# Reading the AlpA Site: A Design Review of One Antibody Interface

The difficulty of this site is its mixed chemistry. The target, an AlpA family phage regulatory protein from Enterobacterales, presents greasy aromatic and aliphatic side chains right beside acids and bases. A binder has to cover the first without stranding the second. Everything said here about structure or binding is computed; none of it has been measured.

Target sequence: MNTTDTTDTTNAPSPLDEPLVDMKFITQFTGSTDKWFYKQIQEGKFPKPIKLGRSSRWQKSQVEAWLQARIDESCE

Starting antibody, heavy and light variable domains: VH: QVQLQQSGGGSVKPGGSLKLSCSASGFTYDTGWMSWVRQTPEKRLEWVASMENDGSAYYPDTVKGRFTISRDTVKNIVYLQMSSLRSEDTAMYYCVRMNKMSSYWGQGTTVTVSS VL: DVLLTQTPLSLPVSLGEQASISCRSSQSLLDSYGYNYLEWYLQKPGQSPKLLIYKASSRYSGVPDRFSGSGSGTDFTLKISRVEAEDLGIYYCFQNLYNSKTFGGGTKLEIK

Backbone model:
Amino acid sequence: MNTTDTTDTTNAPSPLDEPLVDMKFITQFTGSTDKWFYKQIQEGKFPKPIKLGRSSRWQKSQVEAWLQARIDESCE
Amino acid sequence: QVQLQQSGGGSVKPGGSLKLSCSASGFTYDTGWMSWVRQTPEKRLEWVASMENDGSAYYPDTVKGRFTISRDTVKNIVYLQMSSLRSEDTAMYYCVRMNKMSSYWGQGTTVTVSS
Amino acid sequence: DVLLTQTPLSLPVSLGEQASISCRSSQSLLDSYGYNYLEWYLQKPGQSPKLLIYKASSRYSGVPDRFSGSGSGTDFTLKISRVEAEDLGIYYCFQNLYNSKTFGGGTKLEIK
Repeated sequence: MNTTDTTDTTNAPSPLDEPLVDMKFITQFTGSTDKWFYKQIQEGKFPKPIKLGRSSRWQKSQVEAWLQARIDESCE
Repeated sequence: QVQLQQSGGGSVKPGGSLKLSCSASGFTYDTGWMSWVRQTPEKRLEWVASMENDGSAYYPDTVKGRFTISRDTVKNIVYLQMSSLRSEDTAMYYCVRMNKMSSYWGQGTTVTVSS
Repeated sequence: DVLLTQTPLSLPVSLGEQASISCRSSQSLLDSYGYNYLEWYLQKPGQSPKLLIYKASSRYSGVPDRFSGSGSGTDFTLKISRVEAEDLGIYYCFQNLYNSKTFGGGTKLEIK
């Protein structure tokens, strides 16, 4: 095993190793609007996107975990 | 906790109109579609309206042009305006808030359409 | 519209036995991200339907682990490993992929 960072940091899961989704997926998945989510990002209540040029992307798992947390809060 | 409280059902003659209401409370976030689903006397479940958060509305052909879903975002109330009612519209009507990972159902409101 | 066909229509079981309910869709429920938008609901007498399973195989909060969903594309199955009295009622499958939402016709789970 190479100890010069090839197995520690670069082999850890990263946003680019997981399925990436765009805002259209997020709105269809959660049932809210793009304007609402951009406000949530501005307020620190939703993860910031991974910027790929002009495109914004999120990990699919981030979106699921975020929504699950909201569902859990609503059941309290 | 999430609650959907329904009102507005009743009995009406064919050709009549009714407006159902669904008040939502207890949400800690503003995500989810509002939908109306009915259950016939034969226990079949049928979707009859949805409204996305951008206001887009969708209906099956069986009610299109007769039913209208609408929303008061200040009061957090969803409505189903039903017009030109037929005997086959007799059912228990549920309002439902759903997304791809959850659903919350109201208690149901009975609509009876008969002579 | 997407047609969901449930089988069987009636499923008599003894308490403690396994139950298995099938739902077949006329169109694939798999999206481009690998999710199958098939849900299972249980309606007990006098109650609203309750969500059991979403995304074909994920148990909703509070649902016992004796319930499991499986399948992909057009063929889906709900299994109850050991039926209890509180599991009796009508089970519905539901597709949540297309704008025109559809339910299966229902399966009544009842004591033999």

Numbering runs sequentially along each chain as shown. On the target, Phe25, Phe29, Trp36, Trp66, Leu67 and Ile71 supply the greasy surface, while Lys60, Glu64, Arg70 and Glu73 supply the charge. In the starting model, heavy-chain CDR-H3 lies along Phe29, Leu67 and Ile71, CDR-H1 and CDR-H2 cover the loop around Gly31 and Ser32, and the light chain sits over Phe25, Phe29, Lys60 and Glu64.

## 1. Heavy-chain N99F

Heavy-chain Asn99, in CDR-H3, touches target Thr30 and Leu67. Flagging N99F: predicted to be much looser than the best design so far, which stands. Phe99 leaves both residues for target Ile71, and neighboring Lys100 loses its backbone hydrogen bond with Phe29. The ring is probably too bulky for the spot Asn99 filled.

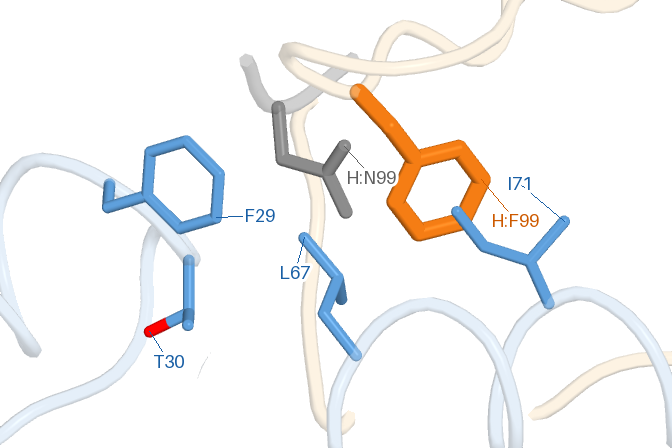
Heavy-chain N99F with target Phe29, Thr30, Leu67 and Ile71; the old side chain is gray, the new one orange and the target blue. The close-ups each come from a single predicted structure, whose polar contacts are dashed; some don't hold up in repeat predictions, and the text doesn't count them.

## 2. Heavy-chain Y29L, G32E and K100R

In CDR-H1, heavy-chain Tyr29 rests on target Arg70 and Gly32 shares a backbone hydrogen bond with Thr30. In CDR-H3, Lys100 pairs with Phe29 through the backbone and also covers it. For this triple variant, the predicted strength of binding shrinks sharply, and the best design so far is kept. The interface is not modelled reliably enough to read new contacts. A bulky, charged Glu32 in place of glycine may be one problem, but the three replacements cannot be separated.

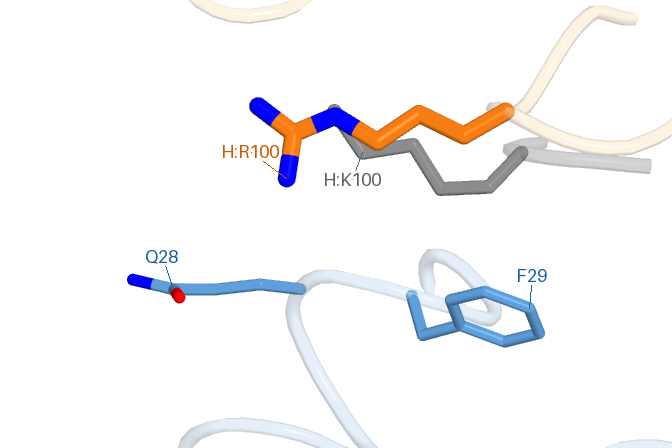
Heavy-chain K100R near target Gln28 and Phe29, with the variant laid onto the earlier design's pose.

## 3. Heavy-chain K100A

This variant shortens heavy-chain Lys100 alone, the residue that covers target Phe29 and bonds to its backbone. If we introduce K100A, what we should expect is looser predicted binding, so Lys100 stays. Ala100 keeps both kinds of contact with Phe29, yet heavy-chain Met101 loses Glu64 and light-chain Lys55 loses its packing on Phe29. The smaller side chain probably leaves its neighbors less well supported.

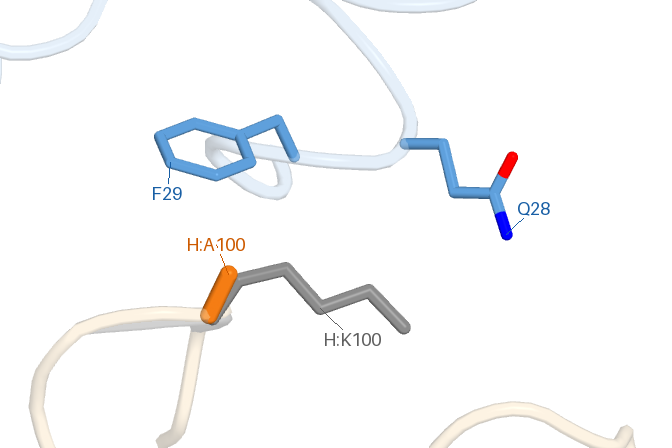
Heavy-chain K100A beside target Gln28 and Phe29.

## 4. Light-chain Y35R and Y54R

Light-chain Tyr35, in CDR-L1, covers target Phe25, Phe29, Lys60 and Glu64 and hydrogen-bonds to Glu64. Framework Tyr54 hydrogen-bonds to Gln68. Swap in both arginines and the binder ends up, by prediction, far weaker; neither is carried forward. No trustworthy placement emerges for either arginine. Positive charge near Lys60 could be unwelcome at position 35, though the pair cannot be divided.

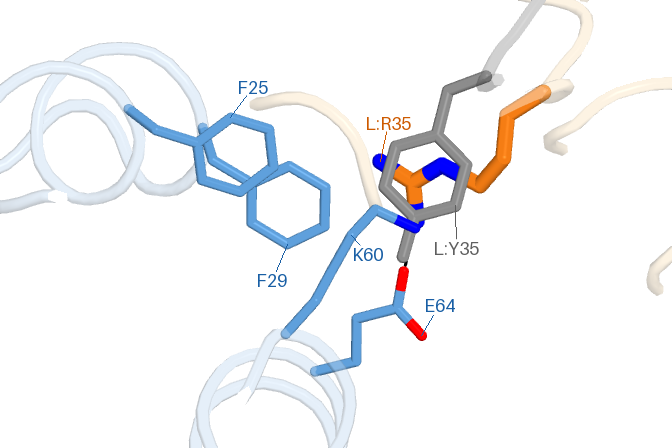
Light-chain Y35R with target Phe25, Phe29, Lys60 and Glu64.

## 5. Heavy-chain K100Y with light-chain Y35I and Y54M

These replacements again alter the residue over target Phe29 (heavy-chain Lys100), the one spanning Phe25 to Glu64 (light-chain Tyr35) and the one bonded to Gln68 (light-chain Tyr54). The binder is changed by all three at once, and what follows for predicted binding is severe impairment. The best design so far remains. The new contacts are too uncertain to interpret. Ile35 and Met54 cannot replace the side-chain hydrogen bonds of the two tyrosines, which may contribute.

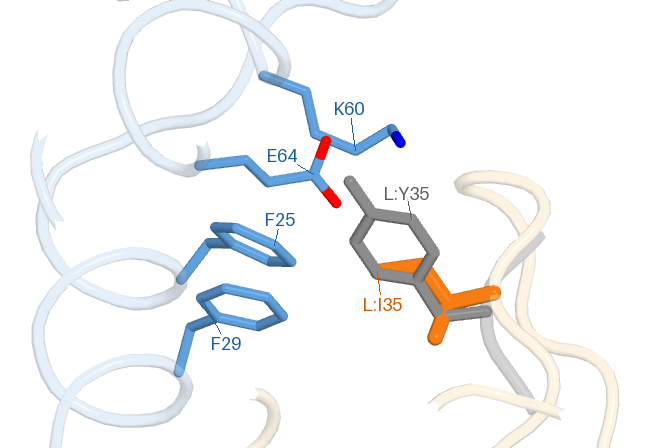
Light-chain Y35I with target Phe25, Phe29, Lys60 and Glu64.

## 6. Light-chain Y35N

Here light-chain Tyr35, with its broad cover of target Phe25, Phe29, Lys60 and Glu64, is replaced alone. Relative to the best design so far, Y35N is predicted to bind more tightly, and it becomes the new best. Asn35 gives up the two phenylalanines but hydrogen-bonds to both Lys60 and Glu64. A compact polar side chain probably suits this charged pair. Elsewhere, heavy-chain Asn53 gains a hydrogen bond to the backbone of Ser32, while Thr28 loses its contact with Glu73.

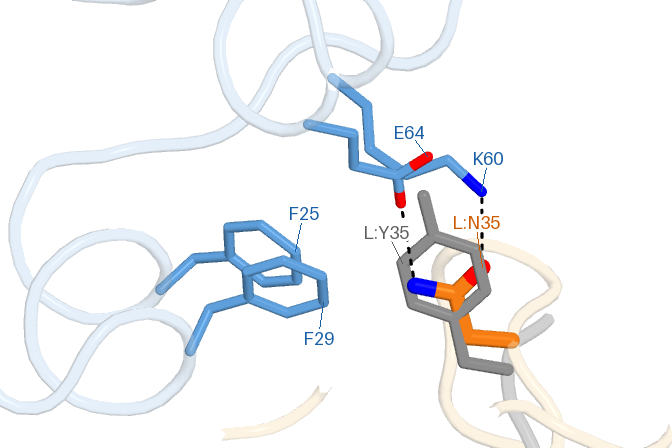
Light-chain Y35N with target Phe25, Phe29, Lys60 and Glu64.

## 7. Heavy-chain Y29I and light-chain Y54F

Heavy-chain Tyr29 rests on target Arg70, and light-chain Tyr54 hydrogen-bonds to Gln68. Flagging this pair: predicted to be far looser than the best design so far, which keeps both tyrosines. The modelled interface is too unsure to show what the new residues touch. Phe54 lacks the hydroxyl needed to bond with Gln68, a plausible loss, but Y29I may share the blame.

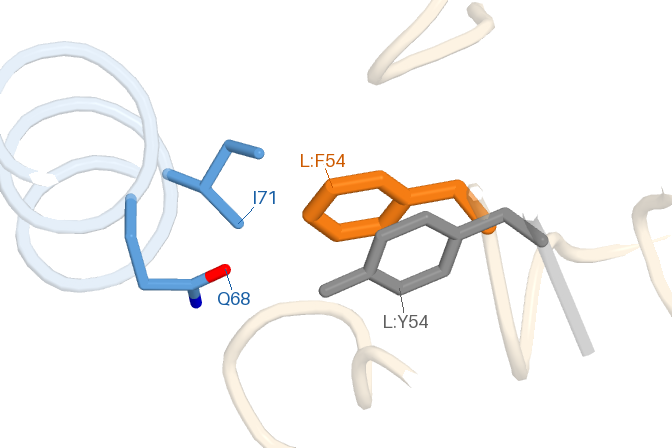
Light-chain Y54F near target Gln68 and Ile71.

## 8. Light-chain N35Q

Light-chain Asn35 hydrogen-bonds to target Lys60 and Glu64 and packs against Lys60. For the N35Q variant, the predicted strength of binding shrinks, and Asn35 is retained. Gln35 keeps both hydrogen bonds, but light-chain Tyr33 loses its backbone bond to Lys60, Lys55 leaves Phe29, and heavy-chain Asn53 leaves Gly31. The same amide on a longer side chain probably fits less neatly.

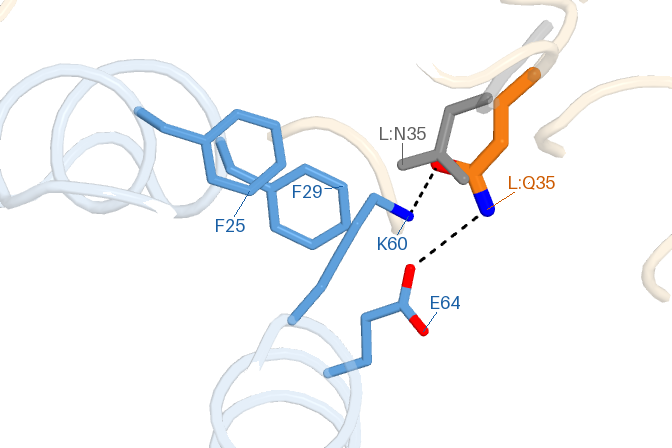
Light-chain N35Q with target Phe25, Phe29, Lys60 and Glu64.

## 9. Heavy-chain N53F

Heavy-chain Asn53, in CDR-H2, lies against target Gly31, Ser32 and Thr33, and its side chain hydrogen-bonds to the backbone of Ser32. If we introduce N53F, what we should expect is much looser predicted binding; the best design so far is unchanged. No dependable position is predicted for Phe53. It is larger and cannot make the amide's hydrogen bond, which probably counts against it on this polar loop.

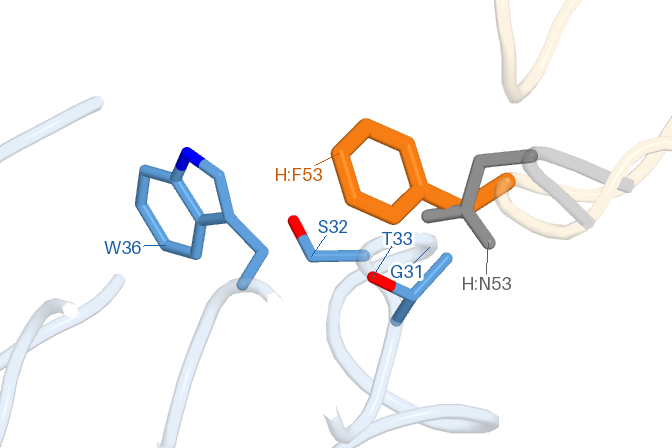
Heavy-chain N53F near target Gly31, Ser32, Thr33 and Trp36, with the variant laid onto the earlier design's pose.

## 10. Light-chain Y33G and Y37G

Both tyrosines sit in CDR-L1. Light-chain Tyr33 covers target Val21 and Phe25 and makes a backbone hydrogen bond to Lys60; Tyr37 covers Phe29. Swap in the two glycines and the binder ends up, by prediction, much weaker, so both tyrosines stay. The variant's contacts cannot be read with confidence. Removing two aromatic side chains probably exposes greasy target surface, without showing which matters more.

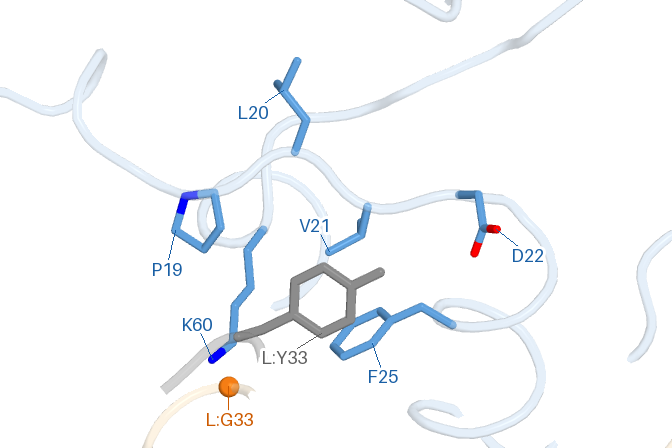
Light-chain Y33G with target Pro19, Leu20, Val21, Asp22, Phe25 and Lys60.

## 11. Light-chain K55Y

Light-chain Lys55, in CDR-L2, packs against target Phe29 and forms a salt bridge with Glu64. The binder is changed by K55Y, and what follows for predicted binding is severe impairment; Lys55 is kept. Tyr55 still reaches both residues and hydrogen-bonds to Glu64, but light-chain Asn35 loses its own bond to Glu64 and Tyr37 loses Phe29. The missing positive charge opposite an acid is a likely cause.

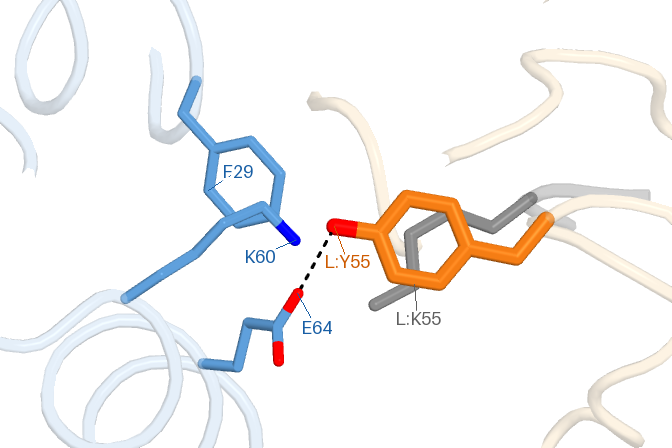
Light-chain K55Y with target Phe29, Lys60 and Glu64.

## 12. Heavy-chain T28H, T31I and Y104F

In CDR-H1, heavy-chain Thr28 only grazes target Ser74, and Thr31 touches Trp66. In CDR-H3, Tyr104 makes marginal contact with Ile71, Ser74 and Cys75. Relative to the best design so far, this trio is predicted to bind more tightly, and all three replacements are carried forward. His28 now packs on Arg70 and hydrogen-bonds to Glu73, Ile31 covers Trp36, Trp66 and Arg70, and Phe104 settles on Cys75. Fuller contact, much of it greasy, probably helps, but no single replacement can claim the gain.

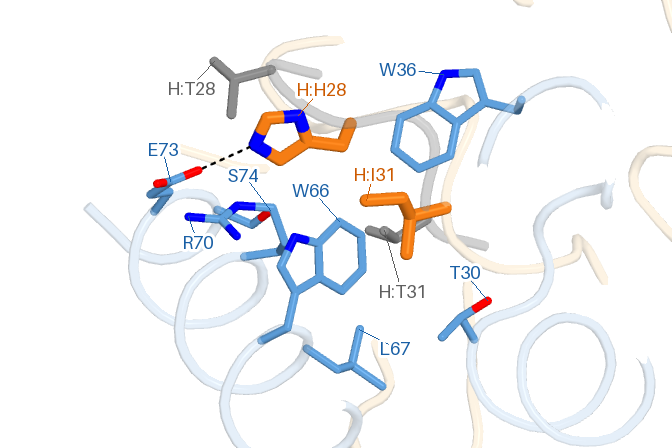
Heavy-chain T28H and T31I with target Thr30, Trp36, Trp66, Leu67, Arg70, Glu73 and Ser74.

## 13. Heavy-chain D54G and N99T

Heavy-chain Asp54, in CDR-H2, has only a marginal contact with target Thr33, while Asn99 touches Thr30 and Leu67. Flagging this pair: predicted to be tighter than the best design so far, which it replaces. Gly54 and Thr99 keep essentially the same contacts as their predecessors. The contacts therefore do not explain the gain, nor do they show which replacement matters.

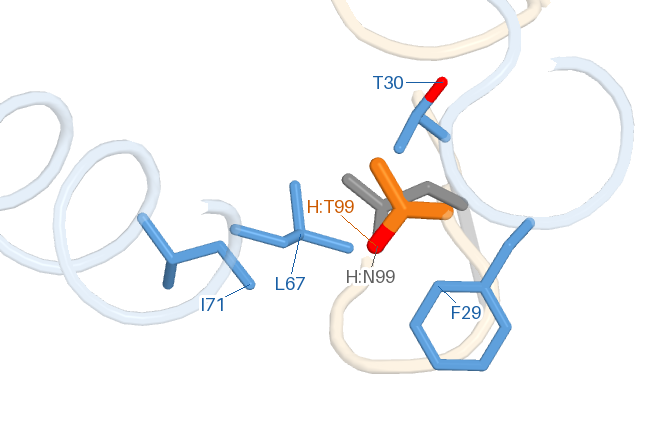
Heavy-chain N99T with target Phe29, Thr30, Leu67 and Ile71.

## 14. Heavy-chain H28S and M101F

Heavy-chain His28 packs on target Arg70 and hydrogen-bonds to Glu73. Met101, in CDR-H3, covers Phe29, Glu64, Leu67 and Gln68. For this double variant, the predicted strength of binding shrinks greatly, and His28 and Met101 remain. The resulting interface is poorly defined. Rigid Phe101 may not follow the surface that flexible methionine covers, but the loss of His28 is an equally open explanation.

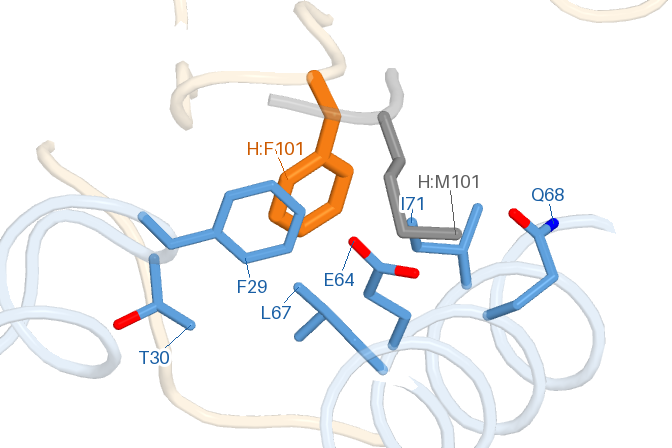
Heavy-chain M101F with target Phe29, Thr30, Glu64, Leu67, Gln68 and Ile71.

## 15. Heavy-chain G26D and S102G

Heavy-chain Gly26, in CDR-H1, has no steady contact with the target; Ser102, in CDR-H3, packs on Ile71. If we introduce both replacements, what we should expect is much looser predicted binding, so neither is kept. Asp26 gains a hydrogen bond to Ser74, but Gly102 loses Ile71, Val2 loses Ser74 and Trp33 loses Gly31. The new polar contact probably does not repay those losses.

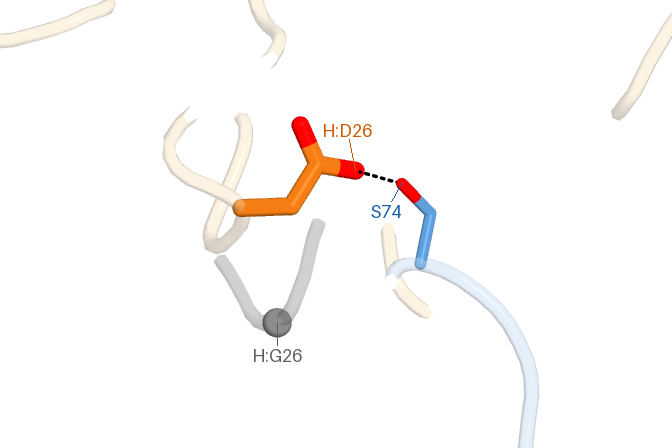
Heavy-chain G26D near target Ser74, with the old binder laid onto the new pose.

## 16. Heavy-chain T99V and S102T

Heavy-chain Thr99 touches target Thr30 and Leu67, and Ser102 packs on Ile71. Swap in Val99 and Thr102 and the binder ends up, by prediction, weaker; the best design so far stands. Val99 keeps Leu67 but drops Thr30, while Thr102 stays on Ile71. Backbone bonds from Val2 to Ser74 and from Lys100 to Phe29 also disappear. Losing the hydroxyl at position 99 may matter, although S102T is not excluded.

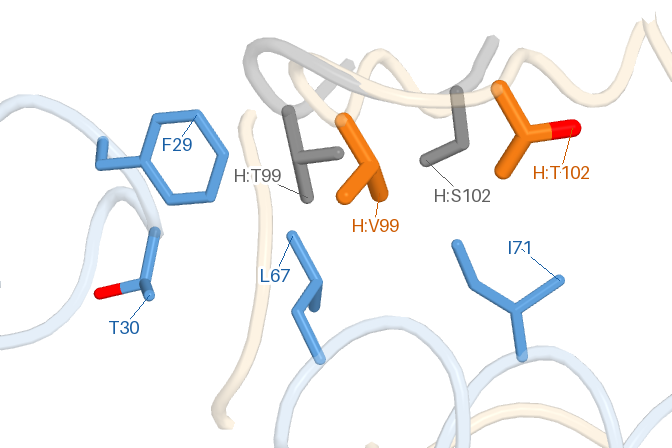
Heavy-chain T99V and S102T with target Phe29, Thr30, Leu67 and Ile71.

## 17. Heavy-chain K100E, M101L and S102H

These three neighbors in CDR-H3 cover target Phe29 (Lys100), the stretch from Phe29 to Gln68 (Met101) and Ile71 (Ser102). The binder is changed by all three replacements, and what follows for predicted binding is severe impairment. None is carried forward. The new contacts cannot be placed reliably. Reversing the charge at position 100 and enlarging position 102 are both plausible faults, but they cannot be told apart.

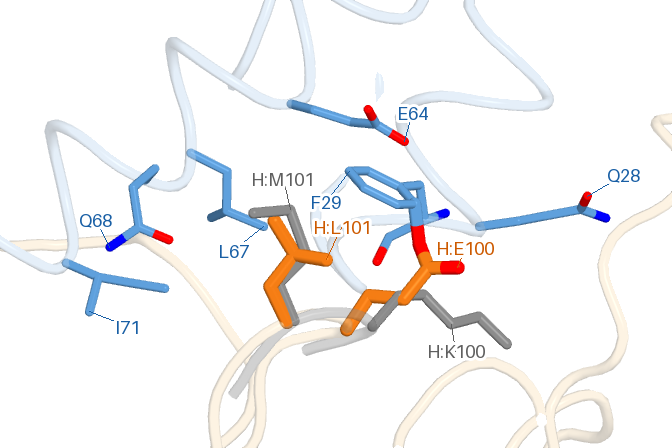
Heavy-chain M101L and K100E with target Gln28, Phe29, Glu64, Leu67, Gln68 and Ile71.

## The final design

The overall best is the variant from section 13. It carries heavy-chain T28H, T31I, D54G, N99T and Y104F, with light-chain Y35N, and is predicted to bind far more tightly than the starting antibody.

Final design, heavy and light variable domains: VH: QVQLQQSGGGSVKPGGSLKLSCSASGFHYDIGWMSWVRQTPEKRLEWVASMENGGSAYYPDTVKGRFTISRDTVKNIVYLQMSSLRSEDTAMYYCVRMTKMSSFWGQGTTVTVSS VL: DVLLTQTPLSLPVSLGEQASISCRSSQSLLDSYGNNYLEWYLQKPGQSPKLLIYKASSRYSGVPDRFSGSGSGTDFTLKISRVEAEDLGIYYCFQNLYNSKTFGGGTKLEIK

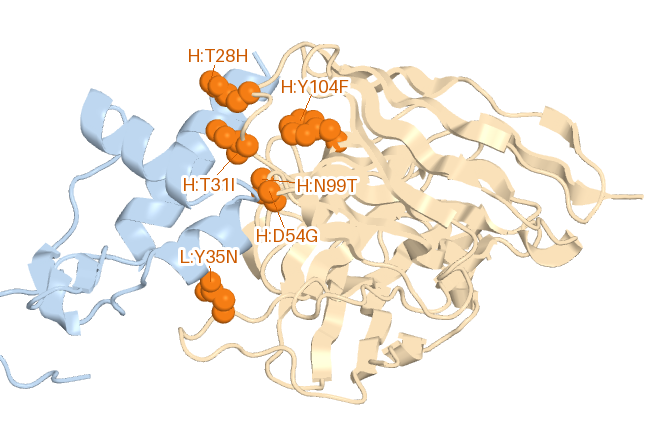
The whole final complex, with the target pale blue, the binder pale orange and the side chains that differ from the start shown as orange spheres.

## What this target wants from a binder

The clearest predictions come from replacements made alone. They favor a short amide at light-chain 35, where Asn bonds to target Lys60 and Glu64 and is preferred to both Tyr and the longer Gln. They favor Lys at light-chain 55, facing Glu64, and Lys at heavy-chain 100, over Phe29. At heavy-chain 53 they favor Asn against the Gly31–Ser32 loop, with Phe best avoided.

Heavy-chain 99 appears to want something small beside Thr30 and Leu67. Phe is strongly disfavored there; Thr looks preferable to Asn or Val, but only in variants that also changed another position.

Other lessons are less certain because replacements came together. His28, Ile31 and Phe104 on the heavy chain are favored as a group, reaching Arg70, Glu73, the two tryptophans and Cys75. Keeping heavy-chain Met101 and Ser102 over the Phe29-to-Ile71 surface, and light-chain Tyr33, Tyr37 and Tyr54 over Phe25, Phe29 and Gln68, is the cautious choice: every variant that altered them is predicted to be worse, though never through one of them alone.

Overall, the predictions favor greasy cover for the target's aromatics, a matched polar or charged partner for Lys60, Glu64 and Glu73, and restraint with bulk where the fit is already close.